# A nanobody against an esterase from a Synergistaceae bacterium

The starting design is a 116-residue nanobody that lies against a patch of helices and loops on a Synergistaceae esterase, using its framework as well as its CDRs.

Target sequence: MILNIHGFRSCGDNAKAAFLRDLFPEVQIVSPTLPLAPHKALEVLESEIERCGKPLEMIVGSSLGGFYAYVLCCRYRVPAVLLNPAVVPFVHLAEAVGPVENACTGEPGTWTAEDCLALKDLFCETAYRAEGTLVHVFLTADDEVLEPRLTRAFFRFHGRLVELPWGTHRFEGLDRLSAEIRSIYDKAAGKTIRQDELGG

Starting nanobody: QVQLQESGGGLVQAGGSLRLSCAASGNLSSFSVAGWYRQAPGKEREFVAGIILGVTSYADSVKGRFTISRDNAKNTVYLQMNSLKPEDTAVYYCAAVDVDTNNDYWGQGTQVTVSS

Computed backbone of the complex, before any changes:
């Protein structure tokens, strides 16, 4: 299975989930809608992983969902594709403390200081700890929401990073990455073929 | 030209403490992302501790025993190592990334040896 993780105030039914279903028609794509509270969001994500009955082979996450994808990469040791990820979401979302509305459903909620502290705790537990060969970061140079300089710096020694010239924060033109994302998945799901069995 | 220089390594008995320092020389304009790594003989280099925008993270093997900190006025990053174990024996490297230039810097390394 592939797990898709949406960003702040979004939902599981999103353009990235649709893209993944089109690219991987043979693979189960799981894209849950997450609660606001970070520990509850992780509980939902881990429940989906355990409930699926198929191995988790790749995690895809955008913005705040990229942060969660990184955390789960640490815990499950599977490839993660991070699209314009938030590195320190507890800094970025501190200004959002207060009433919020889900942009997909219109549902009201509250983003709290305790939620920011939960993100900071998760950062402290997992930052720098994912195996760098499993972490695939894709940035758009024109991201108007998240500063790409900090993201490039954080992943310098802790991931593989590709920067595209345009796409905004929403990562427009994601189809430019179809072959690379397919390759990441195929390597994770593929079996090693031994050549030394020809006799030696 | 920026250089990182580690100091404070040496030989210490198990249960002891050391404080490593990593001082930057030259014109480092932004020093927001830094970390400590270590390499034991015959092993790959591994993450020990990191700091980004004042927020810290640690490898499981050192959590609760090691503390990373930064002194902005001295342009120096520290690693306080307490309750040292023989397994902590390694060359310790300081690394930093300048977020404005995207240049990375590594120190030369300092040997830490913990005797039983």
């Amino acid at each position: 299975m592939i797990l898709n993780i949406h960003g702040f105030r979004s939902c599981g039914d999103n353009a990235k989930a649709a893209f993944l279903r089109d690219l991987f028609p043979e693979v189960q794509i799981v894209s849950p809608t997450l609660p606001l509270a970070p520990h509850k969001a992780l509980e939902v994500l881990e429940s989906e992983i355990e409930r699926c009955g198929k191995p988790l082979e790749m995690i895809v996450g955008s913005s705040l969902g990229g942060f969660y994808a990184y955390v789960l990469c640490c815990r499950y040791r599977v490839p993660a594709v991070l699209l314009n990820p938030a590195v320190v979401p507890f800094v970025h979302l501190a200004e959002a403390v207060g009433p919020v509305e889900n942009a997909c459903t219109g549902e009201p909620g509250t983003w709290t200081a305790e939620d920011c502290l939960a993100l900071k705790d998760l950062f402290c537990e997992t930052a720098y700890r994912a195996e760098g060969t499993l972490v695939h970061v894709f940035l758009t140079a024109d991201d108007e929401v998240l500063e790409p300089r900090l993201t490039r710096a954080f992943f310098r020694f802790h991931g593989r990073l590709v920067e595209l010239p345009w796409g905004t924060h929403r990562f427009e033109g994601l189809d430019r990455l179809s072959a690379e994302i397919r390759s990441i998945y195929d390597k994770a799901a593929g079996k090693t073929i031994r050549q030394d069995e020809l006799g030696g | 030209q920026v250089q990182l220089q580690e100091s404070g390594g040496g030989l210490v008995q198990a249960g002891g403490s050391l404080r490593l320092s990593c001082a930057a020389s030259g014109n480092l304009s932004s020093f927001s992302v830094a970390g400590w790594y270590r390499q034991a003989p015959g092993k790959e280099r591994e993450f020990v501790a990191g700091i980004i925008l004042g927020v810290t993270s640690y490898a499981d093997s050192v959590k609760g025993r090691f503390t990373i900190s930064r002194d902005n006025a001295k342009n120096t990053v520290y690693l306080q190592m307490n309750s040292l174990k023989p397994e902590d024996t390694a060359v310790y490297y300081c690394a930093a990334v300048d977020v404005d230039t995207n240049n990375d810097y590594w120190g030369q390394g300092t040997q830490v040896t913990v005797s039983s």

Numbering runs sequentially along each chain, not by an antibody scheme. The binder's CDR2 covers a hydrophobic surface that includes the target's Phe123, Leu150 and Phe154. CDR3 lies along the target helix bearing Arg149 and Arg156, and the framework meets the loop residues Tyr128, Arg129, Phe157 and His158.

Every structure and outcome here comes from a computer prediction, and none from an experiment. Each candidate is compared with the parent, the best design up to that point, and its swaps are dropped unless they are said to be kept.

## CDR3 and CDR1 along the helix

The first candidate, T101D with D104E, is a poorer predicted binder. The binder's Asp104 forms a salt bridge with the target's Arg156 and rests against Phe157, whereas the longer glutamate only grazes them. Position 101 makes no lasting contact either way. Further off, the binder's Tyr37 loses the target's His158, and Ser57 its hydrogen bond to Ala127.

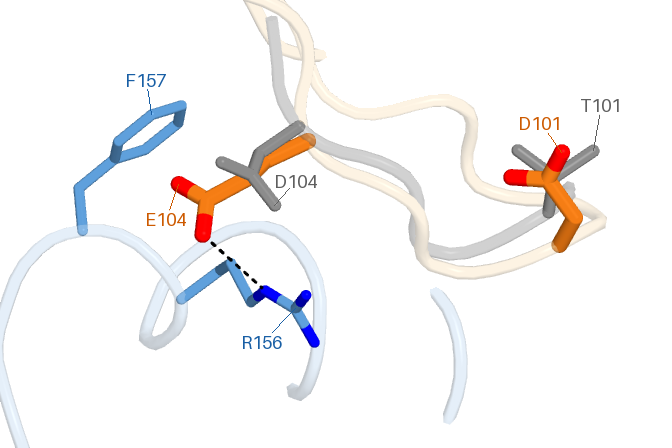
D104E and T101D near the target's Arg156 and Phe157, with old side chains in gray, new ones in orange and target residues in blue. These views use one predicted model apiece and draw its polar contacts as dashes; some don't hold up in repeat predictions, and the text doesn't count them.

V33F with A34I is expected to reduce affinity sharply. The binder's Val33 sits against the target's Ala153, but phenylalanine reaches to Tyr128 instead, and the binder's Ser57 loses its hydrogen bond to the target's Cys124 backbone. The ring may be too large here, though Ile34, which has no regular target contact, could also disturb the fold.

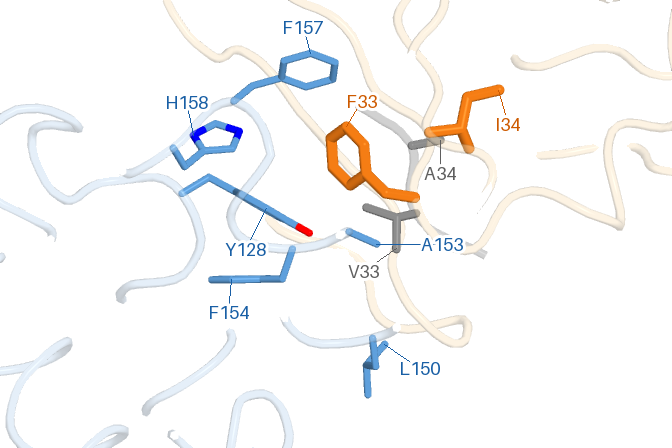
V33F and A34I with the target's Tyr128, Ala153 and Phe154.

## CDR2 and the hydrophobic patch

With G50A and A59G, predicted binding is greatly reduced, and the nanobody can no longer be placed reliably. In the parent, Gly50 just brushes the target's Tyr128, and Ala59 its Arg129. A methyl at 50 may crowd the interface, or glycine at 59 may loosen the strand.

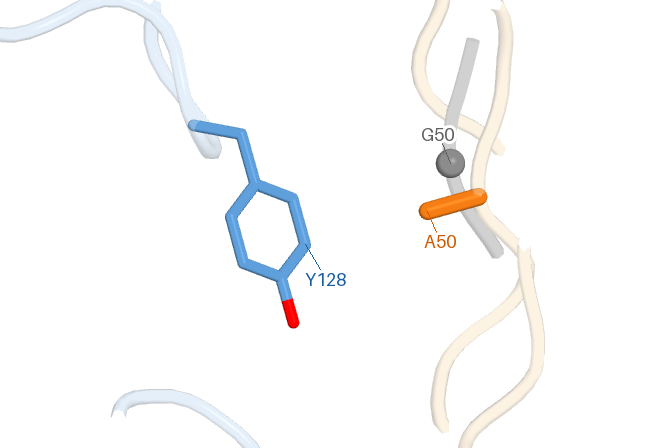
G50A beside the target's Tyr128.

G50F with V99F underperforms badly in silico, again with no dependable binding mode. Both swaps put a ring where a small residue lightly touches the target, Gly50 at Tyr128 and Val99 at Arg149, Leu150 and Ala153. Either could overfill its space.

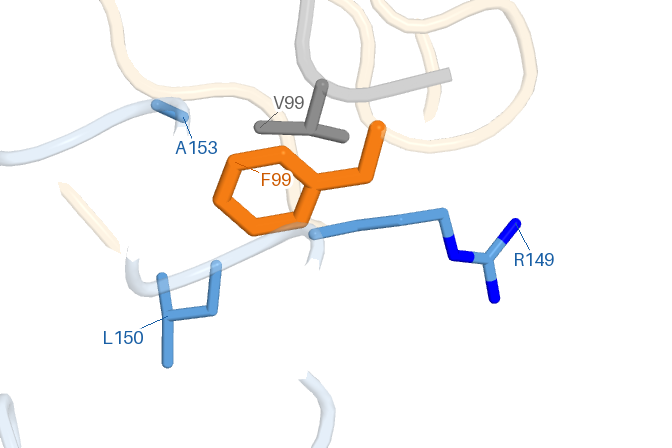
V99F beside the target's Arg149, Leu150 and Ala153.

Pairing I52D with D100W gives a much poorer predicted binder, whose placement is uncertain. The parent's Ile52 nestles among the target's Val88, Phe123, Leu150 and Phe154, an unwelcoming place for a carboxylate. Tryptophan at 100, meanwhile, cannot make the salt bridge that aspartate forms with the target's Arg149.

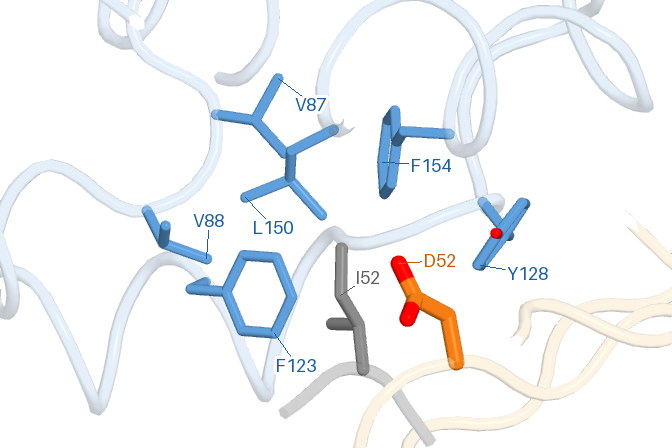
I52D among the target's Val88, Phe123, Leu150 and Phe154.

## The fringes of CDR1 and CDR3

F31L with D98S is expected to enhance affinity, and this candidate becomes the parent. Neither position consistently touches the target, before or after. The binder's Val99 now settles against the target's Leu150 as Leu53 eases away from it. The loops may have shifted a little, but the contacts offer no clear explanation.

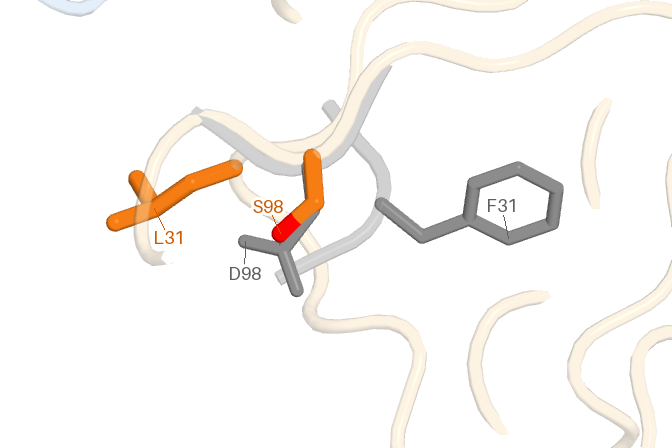
F31L and D98S, with the old binder laid onto the new pose and no target residue close enough to draw.

## Around the target's Tyr128 and Arg129

Predicted binding falls steeply with G50Y and S57V. Tyr50 does reach the target's Tyr128 and Phe154, and Val57 leans on Phe123 and Ala127, but the serine's hydrogen bonds to the Cys124 and Ala127 backbone are gone. The binder's Tyr37 and Phe47 also lose the target's His158, which suggests that the added bulk displaces the framework.

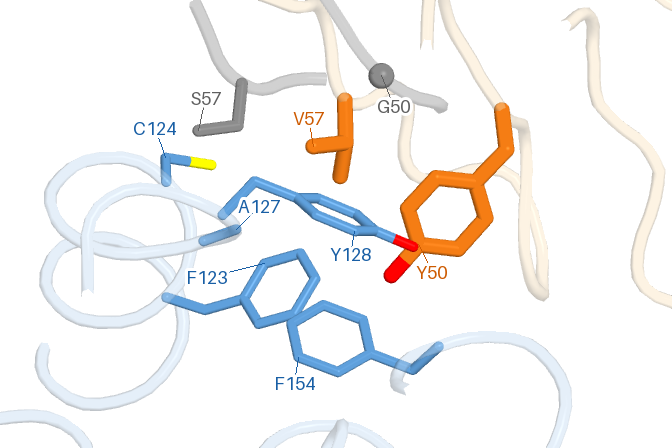
S57V and G50Y with the target's Phe123, Ala127, Tyr128 and Phe154.

L53E with Y58F is a far poorer predicted binder. Like the leucine, Glu53 only skims the target's Val88, Val91 and Leu150, but it brings a charge to that nonpolar surface. Phe58 loses the backbone hydrogen bond that Tyr58 makes to the target's Arg129. The missing hydroxyl is not part of that bond, so any role it has would be indirect.

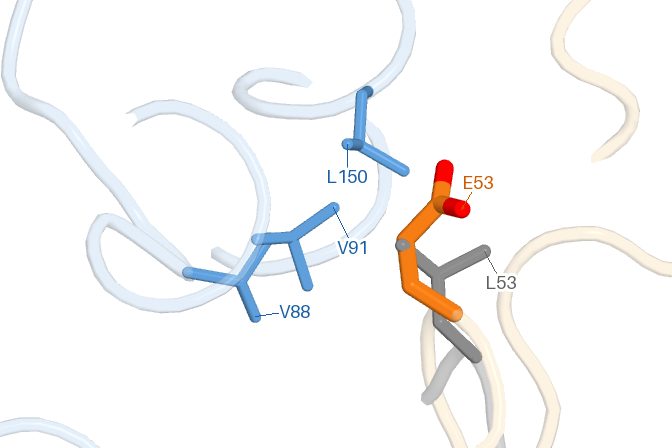
L53E near the target's Val88, Val91 and Leu150.

S57R with Y58D is expected to reduce affinity greatly, and leaves no trustworthy model of the complex. The parent's Ser57 fits close to the target's Cys124, Ala127 and Tyr128, where arginine probably lacks room. Aspartate at 58 may also unsettle the strand that bonds to the target's Arg129.

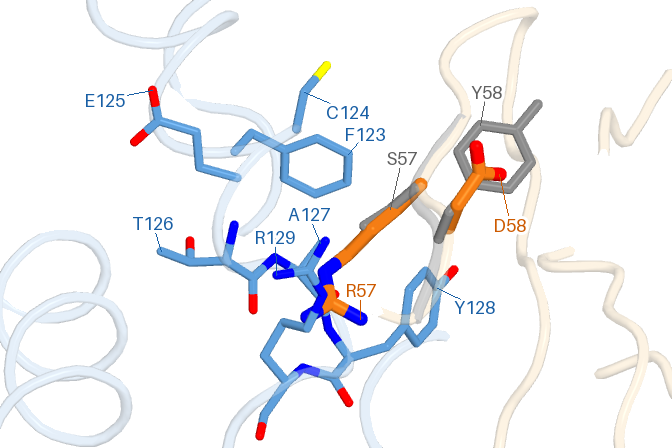
S57R and Y58D, laid onto the parent's pose, beside the target's stretch from Phe123 to Arg129.

## The target's Phe157 and flanking arginines

A59S with D104E underperforms in silico. Ser59 gives up a faint contact with the target's Arg129. Glu104 lies against the target's Arg156 and Phe157, but without the salt bridge. The binder's Ala95 gains contact with Phe157, while Ile52 loses the target's Val88. Both candidates with Glu104 lack that bridge, suggesting that aspartate has the length to suit it.

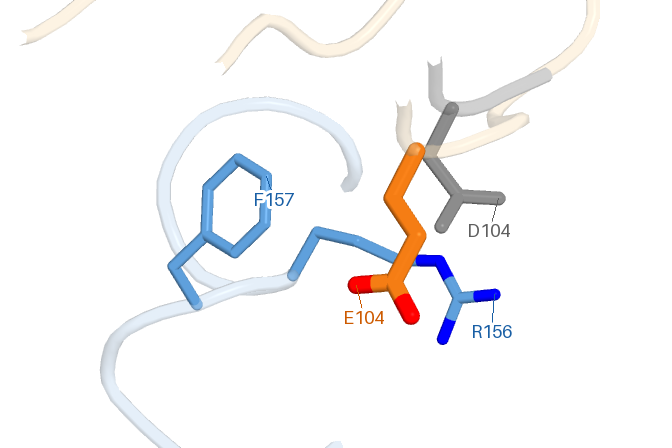
D104E beside the target's Arg156 and Phe157.

Predicted binding is also reduced by Y58T with A95S. Thr58 keeps the backbone hydrogen bond to the target's Arg129, and Ser95 grazes Phe157 much as alanine does, so the contacts leave this loss unexplained.

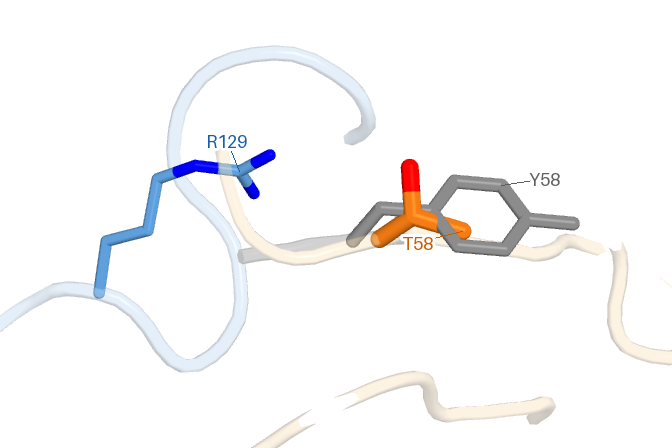
Y58T beside the target's Arg129.

G50I with D100W underperforms by a wide margin in silico, and its docking is unreliable. A branched side chain now occupies the glycine's place next to the target's Tyr128, and the aspartate that pairs with Arg149 is gone. Alanine, phenylalanine, tyrosine and isoleucine at 50 have all accompanied large predicted losses. That points to a lack of space, although each came with a second swap.

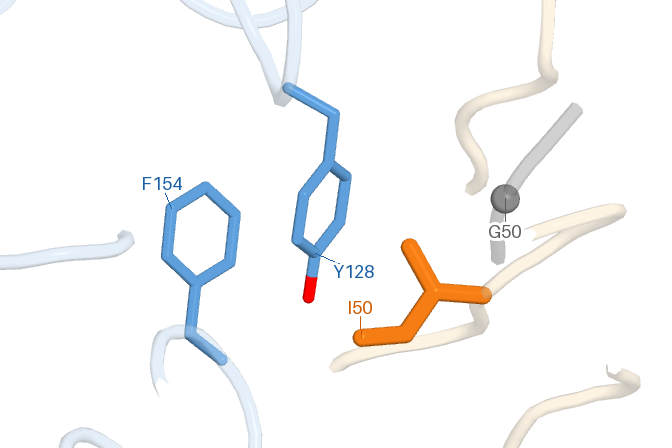
G50I near the target's Tyr128 and Phe154.

V97T with N102D makes a poorer predicted binder. The binder's Val97 touches the target's Ala153, Arg156 and Phe157, while the similarly shaped but polar threonine keeps only Ala153. Asp102 trades asparagine's hydrogen bond to the target's Arg152 for a salt bridge. Whatever that is worth, it does not rescue the pair.

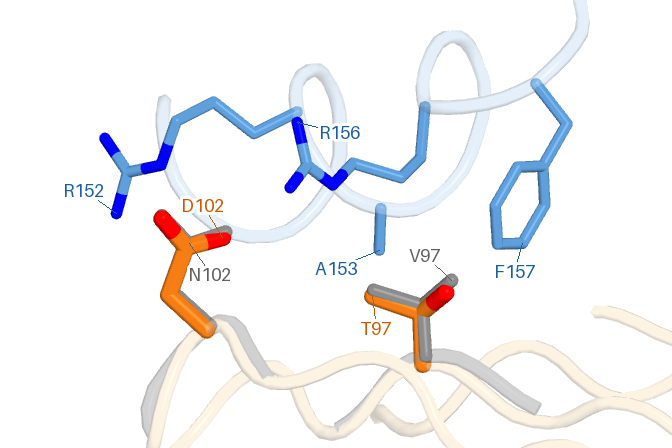
V97T and N102D with the target's Arg152, Ala153, Arg156 and Phe157.

## The CDR2 strand and its neighbors

A59E with N103G outperforms the parent in silico, and both swaps are kept. Glu59 only brushes the target's Arg129, as alanine does, and position 103 stays clear of the target. The binder's Val55 actually loses the target's Lys120, and Ser57 its hydrogen bond to Ala127. Longer-range attraction to Arg129 or a more relaxed CDR3 might help, but no new contact accounts for the gain.

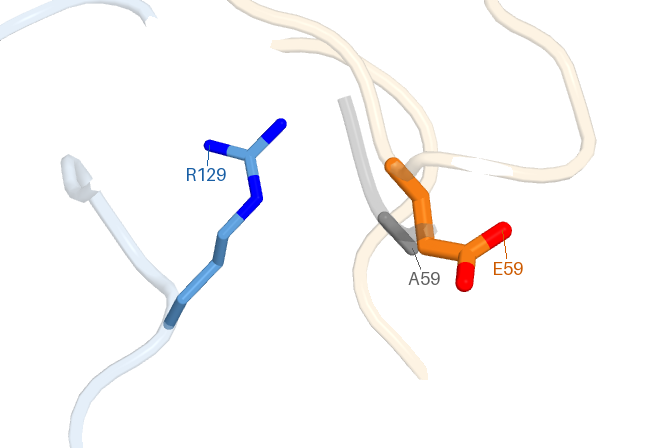
A59E near the target's Arg129.

V33I with Y58W is expected to reduce affinity substantially. Ile33 retains valine's contacts with the target's Ala153 and Phe154, but Trp58 loses the backbone hydrogen bond to Arg129. The binder's Ser57 shifts from the target's Cys124 and Tyr128 toward Ala127, and Leu53 gains Val88. This looks like a displaced CDR2, though either swap could be responsible.

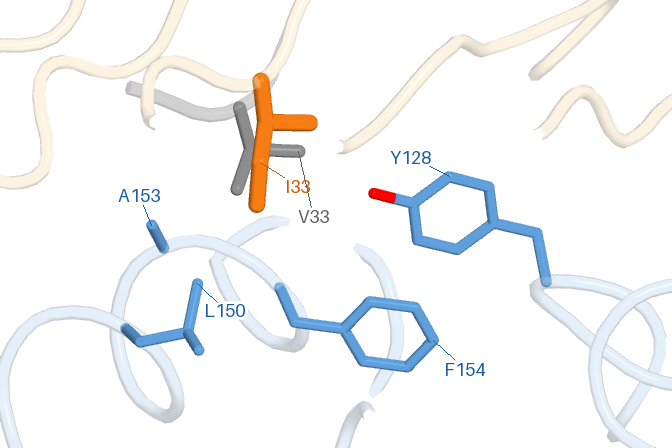
V33I with the target's Tyr128, Leu150, Ala153 and Phe154.

Predicted binding is improved by S57A with N102G, and this candidate takes over as parent. Ala57 stays against the target's Tyr128 but gives up serine's hydrogen bonds to Cys124 and Arg129, while Gly102 lets go of Arg152. Those polar contacts therefore seem dispensable, perhaps because they barely repay the cost of shedding water. Which swap brings the gain is unresolved.

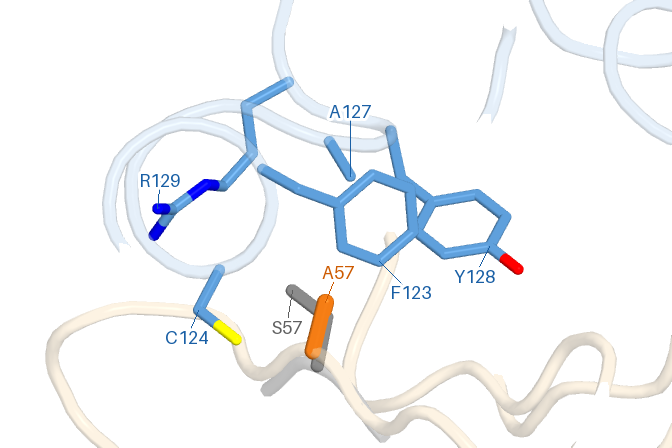
S57A beside the target's Cys124, Tyr128 and Arg129.

## The CDR3 tip and the CDR2 core

T101D with G102D is a poorer predicted binder. Asp102 forms a salt bridge with the target's Arg152, where glycine has no contact, and position 101 remains unengaged. This bridge has now appeared in two weaker candidates. It may be too exposed to contribute much, or the extra acids may repel the binder's own Asp100 and Asp104.

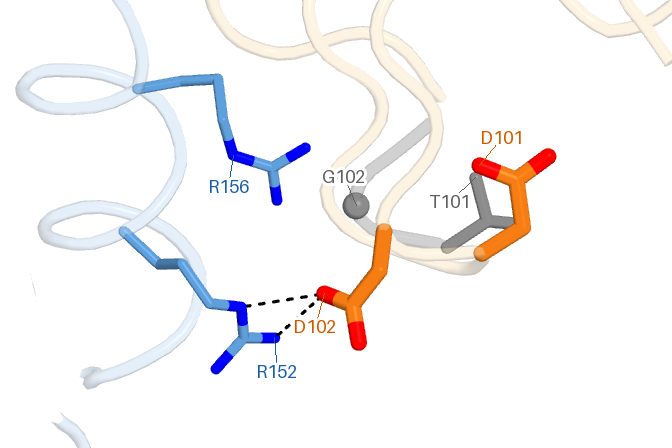
G102D and T101D near the target's Arg152 and Arg156.

I51V with I52V underperforms in silico. Position 51 grazes the target's Tyr128 either way, but Val52 loses Leu150 while keeping Phe123 and Phe154. The shorter side chain plausibly leaves the hydrophobic patch underfilled. The loss comes even though the binder's Lys63 is no longer close to the like-charged Arg129 of the target.

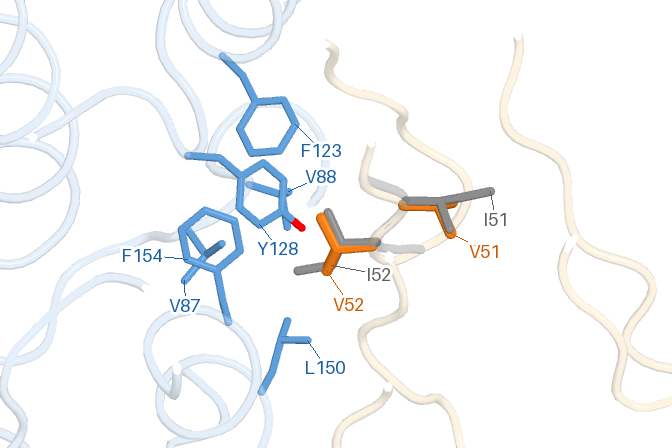
I51V and I52V with the target's Phe123, Tyr128, Leu150 and Phe154.

## What the target asks of a binder

The best design overall carries F31L, S57A, A59E, D98S, N102G and N103G. It is a far better predicted binder than the starting nanobody, and its interface is modelled with confidence.

Final nanobody: QVQLQESGGGLVQAGGSLRLSCAASGNLSSLSVAGWYRQAPGKEREFVAGIILGVTAYEDSVKGRFTISRDNAKNTVYLQMNSLKPEDTAVYYCAAVSVDTGGDYWGQGTQVTVSS

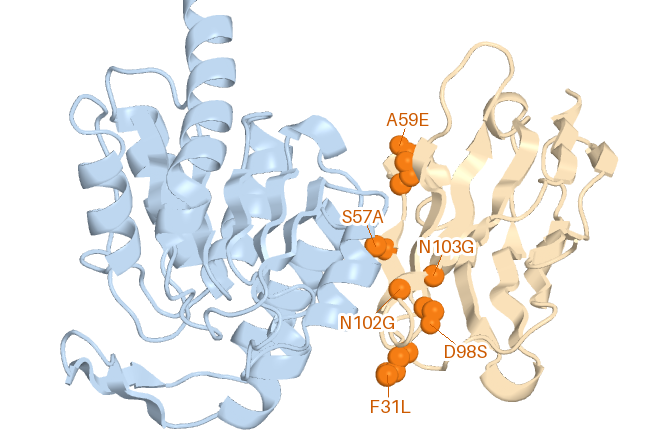
The whole final complex, with the target in pale blue, the binder in pale orange and the side chains that differ from the start as orange spheres.

Since every candidate changes two residues, the preferences at single positions are inferences. The predictions favor aliphatic binder side chains on the target's hydrophobic surface: Ile52, Leu53 and Val55 over Phe90, Phe123, Leu150 and Phe154, and Val33, Val97 and Val99 along the helix around Ala153. In the framework, Tyr37, Phe47 and Trp106, none of them varied, supply aromatic contacts to the target's Tyr128, Phe157 and His158.

Around that core, the favored binder pairs Asp100 with the target's Arg149, Asp104 with Arg156 and Asp60 with Arg129, and keeps Tyr58 with its backbone bond to Arg129. Small residues appear to suit the remaining spots: glycine at 50, alanine at 57 and glycines at 102 and 103.

The predictions disfavor any of the side chains tried at binder position 50, added bulk at 33 or 57, charge at 52 or 53, and replacing Tyr58, Asp100 or Asp104. They give no encouragement to adding acids in pursuit of the target's Arg152. The predicted gains come from modest changes at the edges that leave the hydrophobic core and the existing salt bridges in place.